# Tuning a nanobody against a Rhodococcus FabA-like protein

The target is a FabA-like protein from Rhodococcus: MSAATPVATAIVIRPDADGAFEGSMVVDPDDPIFAGHYPGFPIYPGVCLAEVAHRVALTALGRPDIRLAEIESSRFLYPIAPGDRLLISGKAIGMRCAVDIHVAHQPQPVRAARVRLSFRSEDE

The starting nanobody, numbered sequentially like the target: EVKLVESGGGLVQPGGSLRLSCAASGSLSSLSLVGWYRQTPGKQRDLVADIFGGSDIHYGDSVKGRFTISRDNTKNTVYLQMNSLKPEDTAVYYCYGFSFSTGNYWGQGTQVTVSS

Predicted starting complex, target first:
């Protein structure tokens, strides 16, 4: 069985009014994905970042009846390494969500990814 | 706009304690990440401690177990309690804040000197 769960990483989400939310996680330095991506220069893959954004958006919306309809756009702006701490901000408006991800890096956070997502209801 | 002002630095003997304060001129709650960095001459600023949100706290390895960061929303202030101070803790300590929408804020720094 081919499970596509990349990392069981704790993502702490703090929802706010008006569909806004913030969260954080630490990229597991022992994630087996790094052995293949890339030897000698480990970089957290963009598909894993998109999955992080997807999981964060689902958690923040808190509705069991919705599914991802589309990743409308994604931009990867800064490489993420094993052990990096990610700071996550997002805003949901209707069935669409924008997620920004920063690396808590010295001397200050650097934007690493922007992901736009849309969702649909399962009952439709 | 937020301004950050540090206080509480000074000279202390090894093994002693100091408490640093960082007063925010705007709402501290508008900053998603608040904390402390330190810098010795000729070196990069190093993370001492920070708080993301209300309770997601991280410490630098060299201070873990000796330093405690906290925030008091009623006083709009972030604190750093520094215990068991060592000469290698000597540095300028900077208050730091980050907002996803408005960016980074740095205080002016306060000197801490640990010497016998």
């Amino acid at each position: 069985m081919s499970a596509a769960t990349p990392v069981a990483t704790a993502i702490v989400i703090r929802p706010d009014a008006d569909g806004a939310f913030e969260g954080s996680m630490v990229v597991d330095p022992d994630d087996p994905i790094f052995a293949g991506h890339y030897p000698g220069f480990p970089i957290y893959p963009g598909v894993c970042l998109a999955e992080v954004a997807h999981r964060v958006a689902l958690t923040a919306l808190g509705r069991p009846d919705i599914r991802l309809a589309e990743i409308e756009s994604s931009r990867f702006l800064y490489p993420i390494a094993p052990g990096d701490r990610l700071l996550i901000s997002g805003k949901a408006i209707g069935m669409r969500c924008a997620v920004d991800i920063h690396v808590a890096h010295q001397p200050q956070p650097v934007r690493a990814a922007r992901v736009r997502l849309s969702f649909r209801s399962e009952d439709e | 706009e937020v301004k950050l002002v540090e206080s509480g630095g000074g000279l202390v003997q090894p093994g002693g304690s100091l408490r640093l304060s960082c007063a925010a001129s705007g709402s501290l709650s508008s900053l998603s990440l608040v904390g402390w960095y330190r810098q010795t001459p000729g070196k990069q600023r190093d993370l001492v401690a920070d708080i993301f949100g209300g309770s997601d706290i991280h410490y630098g390895d060299s201070v873990k177990g000796r330093f405690t960061i906290s925030r008091d929303n009623t006083k709009n202030t972030v604190y750093l309690q520094m215990n068991s101070l060592k000469p290698e803790d000597t540095a300028v300590y900077y208050c730091y804040g980050f907002s996803f929408s408005t960016g980074n804020y740095w205080g002016q720094g306060t000197q801490v000197t640990v010497s016998s």

All structures and outcomes here are computed predictions, not laboratory measurements.

## 1. L33P and D50S

The binder's Leu33 grazes target Arg85, Leu87 and Pro109, while its Asp50 forms a salt bridge with Arg85. Do L33P and D50S improve predicted binding, or are they a liability?

Result: A large liability, with no reliable pose. Serine cannot keep the salt bridge, and proline may distort CDR1.

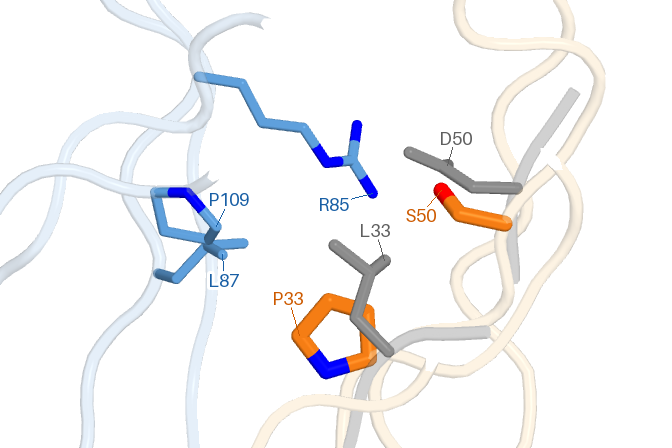
L33P and D50S near target Arg85, Leu87 and Pro109, with old side chains gray, new ones orange and target residues blue. In every panel, a dashed line is a polar contact in that particular model; the discussion ignores those that don't recur across predictions.

## 2. H58R and F98Y

Binder His58 brushes target Arg85, and Phe98 rests against target His102 and Pro109. Do H58R and F98Y raise predicted affinity?

Result: Yes, greatly, and this becomes the running best. Arg58 lies against target Val26 and Arg85 and hydrogen-bonds to Gly83's backbone, apparently offsetting the nearby like charge. Tyr98 meets target Leu87 and Pro109, and binder Leu33 settles against Arg85 and Leu87. Either mutation could be responsible.

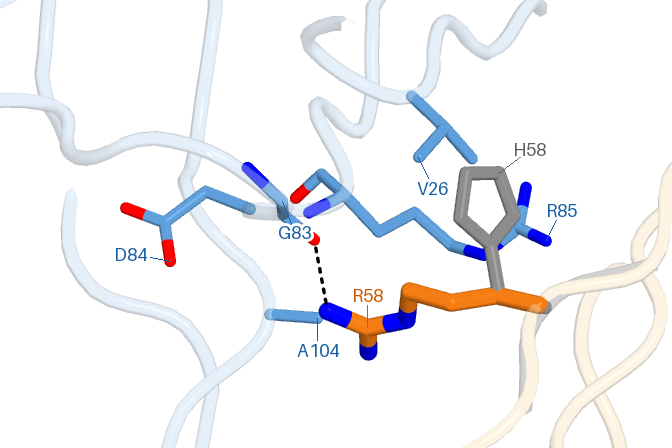
H58R, overlaid near target Val26, Gly83 and Arg85.

## 3. F52Y and F100Y

Binder Phe52 covers target Val12, Gly23, Ser24 and Leu87, while Phe100 covers target Glu22, Leu87, Ile88 and Ser89. Do F52Y and F100Y strengthen the modelled hold?

Result: No, it gets far weaker, and no convincing pose emerges. At least one site may lack room or a partner for the added hydroxyl.

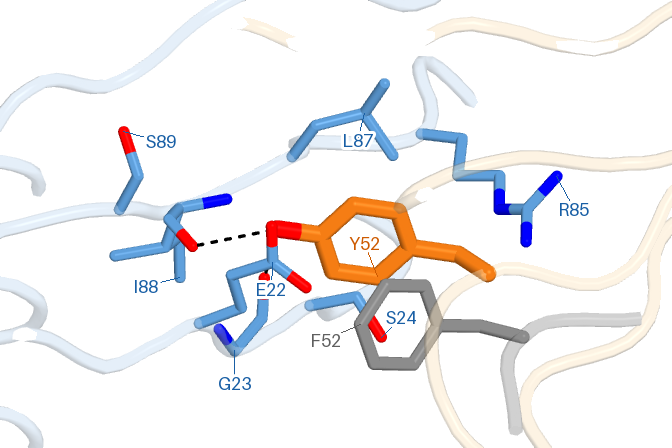
F52Y near target Gly23, Ser24 and Leu87.

## 4. Y96D and F100L

Binder Tyr96 only skims target Pro109, whereas Phe100 spans target Glu22 and Leu87 through Ser89. Would Y96D with F100L be expected to bind weaker than the running best, or stronger?

Result: Weaker, most likely. Asp96 grazes target Gln106, and Leu100 retains only Ser89, suggesting leucine is too small to replace the ring.

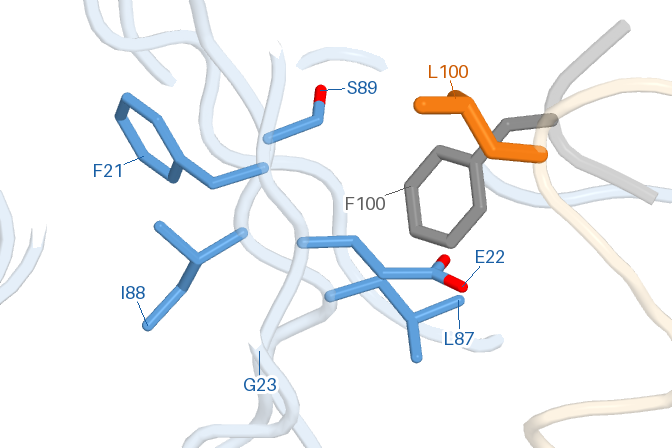
F100L near target Glu22, Leu87, Ile88 and Ser89.

## 5. R58H and N104D

Binder Arg58 engages target Val26, Gly83 and Arg85, and Asn104 leans on target Gln108. Do R58H and N104D help or hurt predicted binding?

Result: They hurt badly. Asp104 adds contact with target Pro109, but His58 keeps only Val26. Histidine probably cannot reach Gly83's backbone, though the new charge at 104 may also matter.

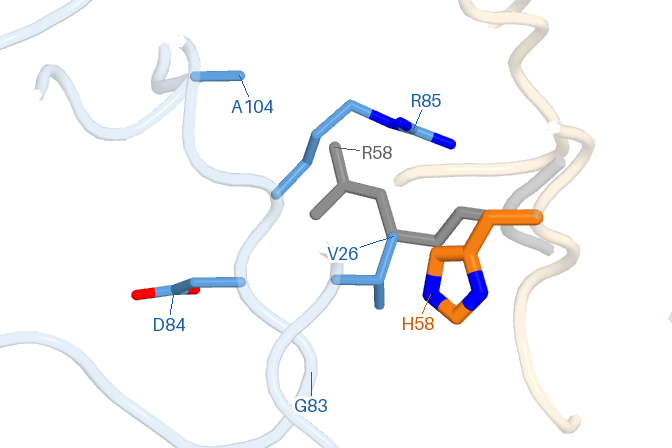
R58H near target Val26, Gly83 and Arg85.

## 6. L33M and N104Q

Binder Leu33 sits against target Arg85 and Leu87, and Asn104 against target Gln108. Does computed affinity improve with L33M and N104Q?

Result: No, it drops sharply. Gln104 keeps Gln108, Met33 trades Arg85 for target Pro109, and binder Arg45 leaves target Gln106. Leucine's branched shape may fit better.

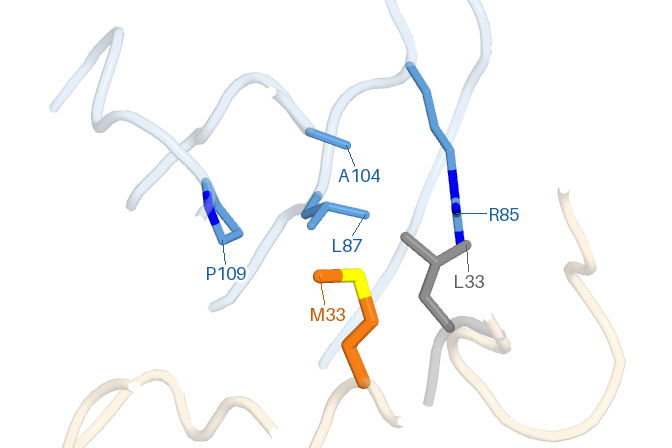
L33M near target Arg85, Leu87 and Pro109.

## 7. S32W and D50W

Binder Ser32 hydrogen-bonds to target Glu22, and Asp50 pairs with target Arg85. Do S32W and D50W tighten the predicted grip?

Result: No, it weakens greatly, leaving no dependable pose. Bulky rings probably crowd sites suited to small polar groups.

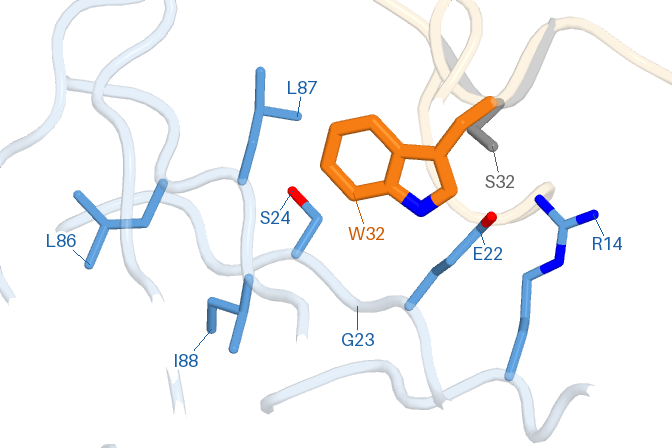
S32W, overlaid near target Arg14, Glu22 and Leu87.

## 8. S29L and D56V

Binder Ser29 grazes target Arg14. Asp56 touches target Val12 and holds Arg85 through a salt bridge and a backbone hydrogen bond. Is predicted binding weaker or stronger with S29L and D56V?

Result: Weaker. Leu29 gains nothing, while Val56 keeps Val12 and the backbone bond but loses the salt bridge. Arg85 may need a polar partner here.

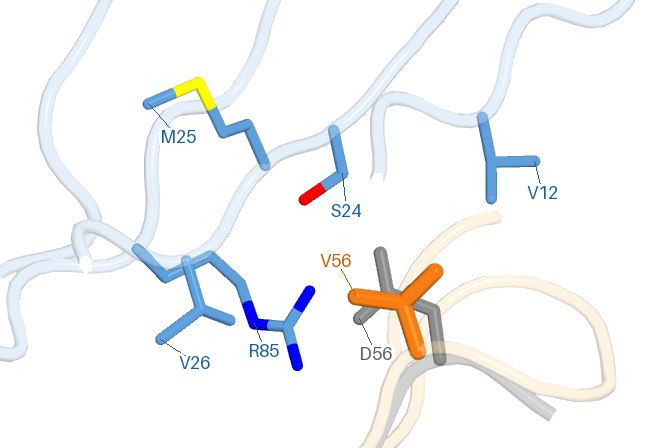
D56V near target Val12, Ser24 and Arg85.

## 9. G53A and N104S

Binder Gly53 has no consistent target contact, and Asn104 rests on target Gln108. Are G53A and N104S a predicted asset or a liability?

Result: An asset, and the pair joins the running best. Ala53 reaches target Arg14, while Ser104 only brushes target Pro107, Gln108 and Pro109. The added methyl plausibly fills a gap, though neither mutation is tested alone.

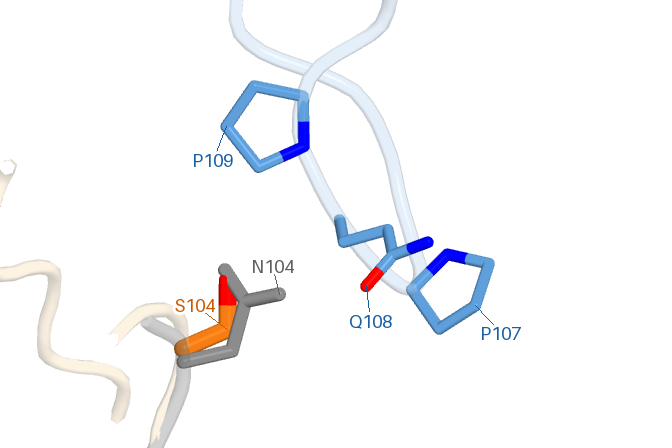
N104S near target Pro107, Gln108 and Pro109.

## 10. D56S and S104A

Binder Asp56 contacts target Val12 and bridges to Arg85, while Ser104 skims target Pro107 through Pro109. Do D56S and S104A increase predicted affinity?

Result: No, it holds about steady, and the running best stays. Ala104 meets Gln108. Ser56 keeps the backbone bond and adds a hydrogen bond to Arg85, which may substitute for the salt bridge as valine could not.

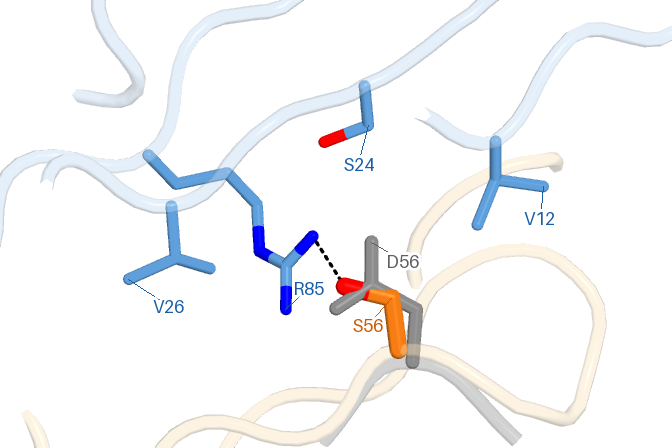
D56S near target Val12, Ser24 and Arg85.

## 11. D50E and Y98F

Binder Asp50 nestles against target Arg85 in a salt bridge, and Tyr98 contacts target Leu87 and Pro109. Do D50E and Y98F strengthen modelled binding?

Result: No, it gets much weaker and the pose shifts. Glu50 keeps the bridge without the close fit. Phe98 trades Leu87 for target His102, and binder Leu33 loses Arg85 and Leu87. Aspartate's length or tyrosine's hydroxyl may help seat the binder.

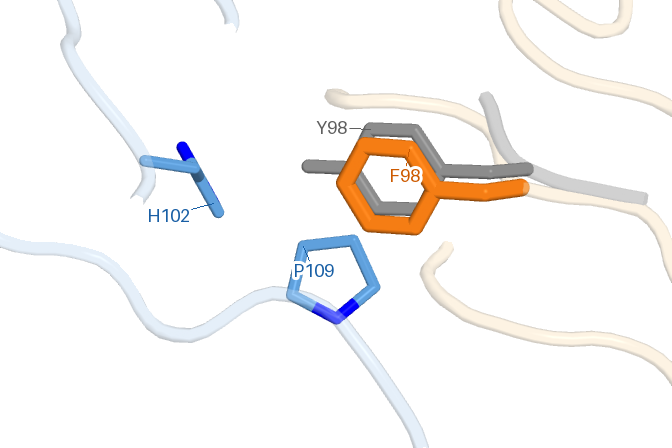
Y98F, overlaid near target His102 and Pro109.

## 12. F52N and F100Y

Binder Phe52 and Phe100 both touch target Leu87, with Phe52 extending to Val12 and Phe100 to Ser89. Should F52N with F100Y bind weaker or stronger in the model?

Result: Far weaker, with no trustworthy pose. Asparagine gives up a broad nonpolar face, but F100Y also appears in candidate 3 and could explain both losses.

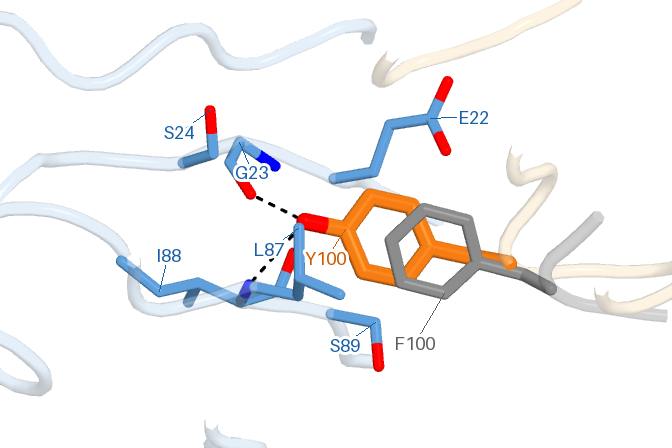
F100Y near target Glu22, Leu87 and Ser89.

## 13. R58E and S104G

Binder Arg58 bonds to target Gly83's backbone beside positively charged Arg85, and Ser104 lightly touches the target loop around Gln108. Do R58E and S104G benefit predicted binding, or harm it?

Result: They harm it severely, and no pose is reliable. Glutamate would complement Arg85's charge but cannot donate a hydrogen bond to a backbone carbonyl. Glycine may also loosen CDR3.

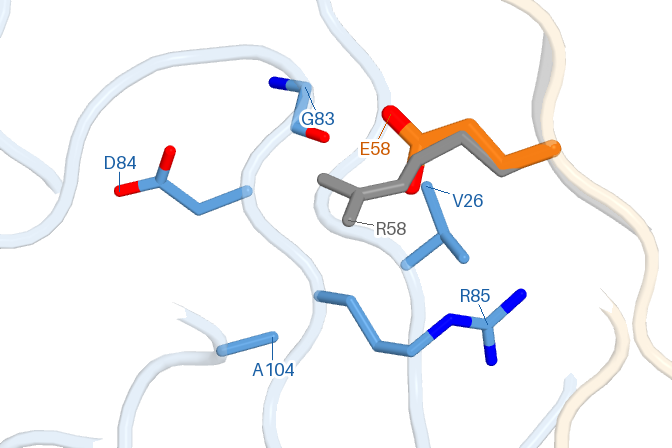
R58E, overlaid near target Val26, Gly83 and Arg85.

## 14. R58S and Y98N

Binder Arg58 lies along target Val26 and Arg85, and Tyr98 against target Leu87 and Pro109. Is affinity expected to rise with R58S and Y98N?

Result: No, it falls steeply, without a credible pose. Both replacements are probably too short to preserve those contacts.

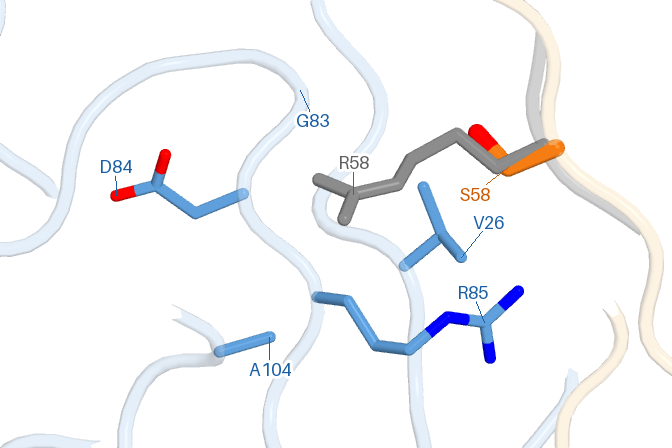
R58S, overlaid near target Val26, Gly83 and Arg85.

## 15. L33M and Y98F

Binder Leu33 and Tyr98 share target Leu87, also touching Arg85 and Pro109 respectively. Do L33M and Y98F firm up the predicted hold?

Result: No, it becomes far weaker. Met33 loses Arg85, and Phe98 again swaps Leu87 for target His102. Both changes echo earlier candidates, suggesting this patch is sensitive to small differences in shape.

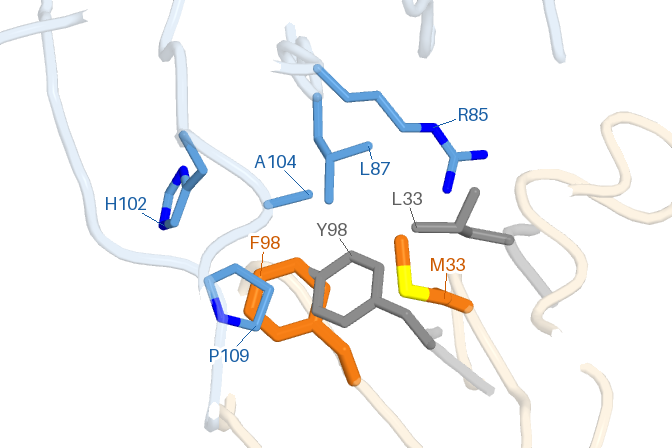
L33M and Y98F near target Arg85, Leu87, His102 and Pro109.

## 16. L33K and Y98W

Binder Leu33 presses on target Arg85 and Leu87, and Tyr98 on Leu87 and Pro109. Would L33K with Y98W make a weaker or stronger predicted binder?

Result: Much weaker, with no convincing pose. Lysine may repel Arg85, and tryptophan may be too large.

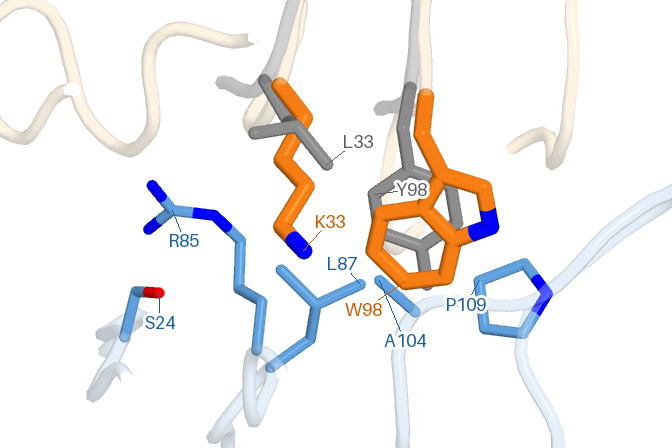
L33K and Y98W, overlaid near target Arg85, Leu87 and Pro109.

## 17. L33F and R58S

Binder Leu33 and Arg58 both contact target Arg85, with Arg58 also bonding to Gly83. Do L33F and R58S improve computed binding or set it back?

Result: They set it back greatly. Phe33 adds target Ser24, but binder Phe52 loses target Leu87, perhaps through crowding. Ser58 loses the Gly83 bond and only grazes Val26 and Arg85.

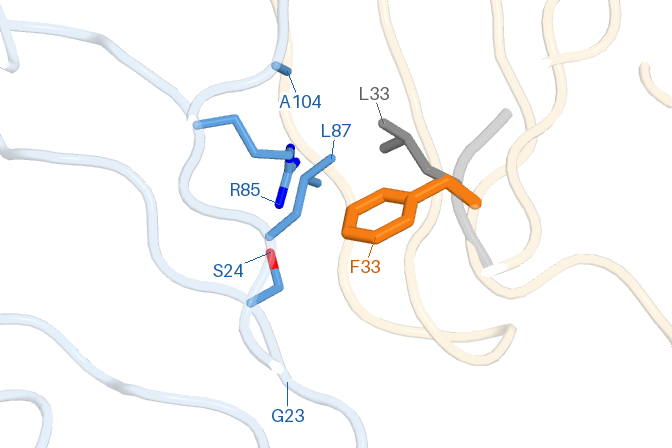
L33F near target Ser24, Arg85 and Leu87.

## What this target wants

The best design is candidate 9, carrying H58R, F98Y, G53A and N104S. It has a confidently modelled interface and is predicted to bind far better than the start.

Its sequence: EVKLVESGGGLVQPGGSLRLSCAASGSLSSLSLVGWYRQTPGKQRDLVADIFAGSDIRYGDSVKGRFTISRDNTKNTVYLQMNSLKPEDTAVYYCYGYSFSTGSYWGQGTQVTVSS

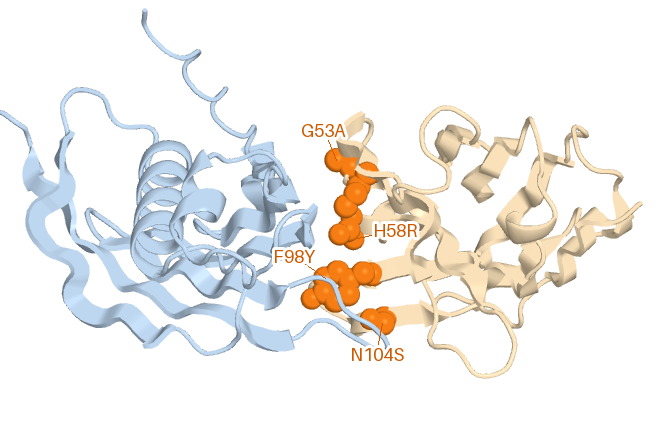
The final complex, with the target pale blue, the binder pale orange and side chains that differ from the start as orange spheres.

The predictions favor surrounding target Leu87 with binder Leu33, Phe52, Tyr98 and Phe100. Around target Arg85, they favor a short acid at binder position 50, aspartate or serine at 56, and Arg58 reaching Gly83's backbone.

At the edges, they favor small binder residues: Ser32 bonding to target Glu22, Ala53 against target Arg14, and serine or alanine at 104. Framework residues Arg45 and Trp106 hold the target loop at Gln106 and Pro107.

Mutations always come in pairs here, so individual preferences remain inferences. Still, the predictions argue against replacing Leu33 or Arg58, crowding positions 32 and 50, or altering the rings at 52, 98 and 100, even by a single hydroxyl.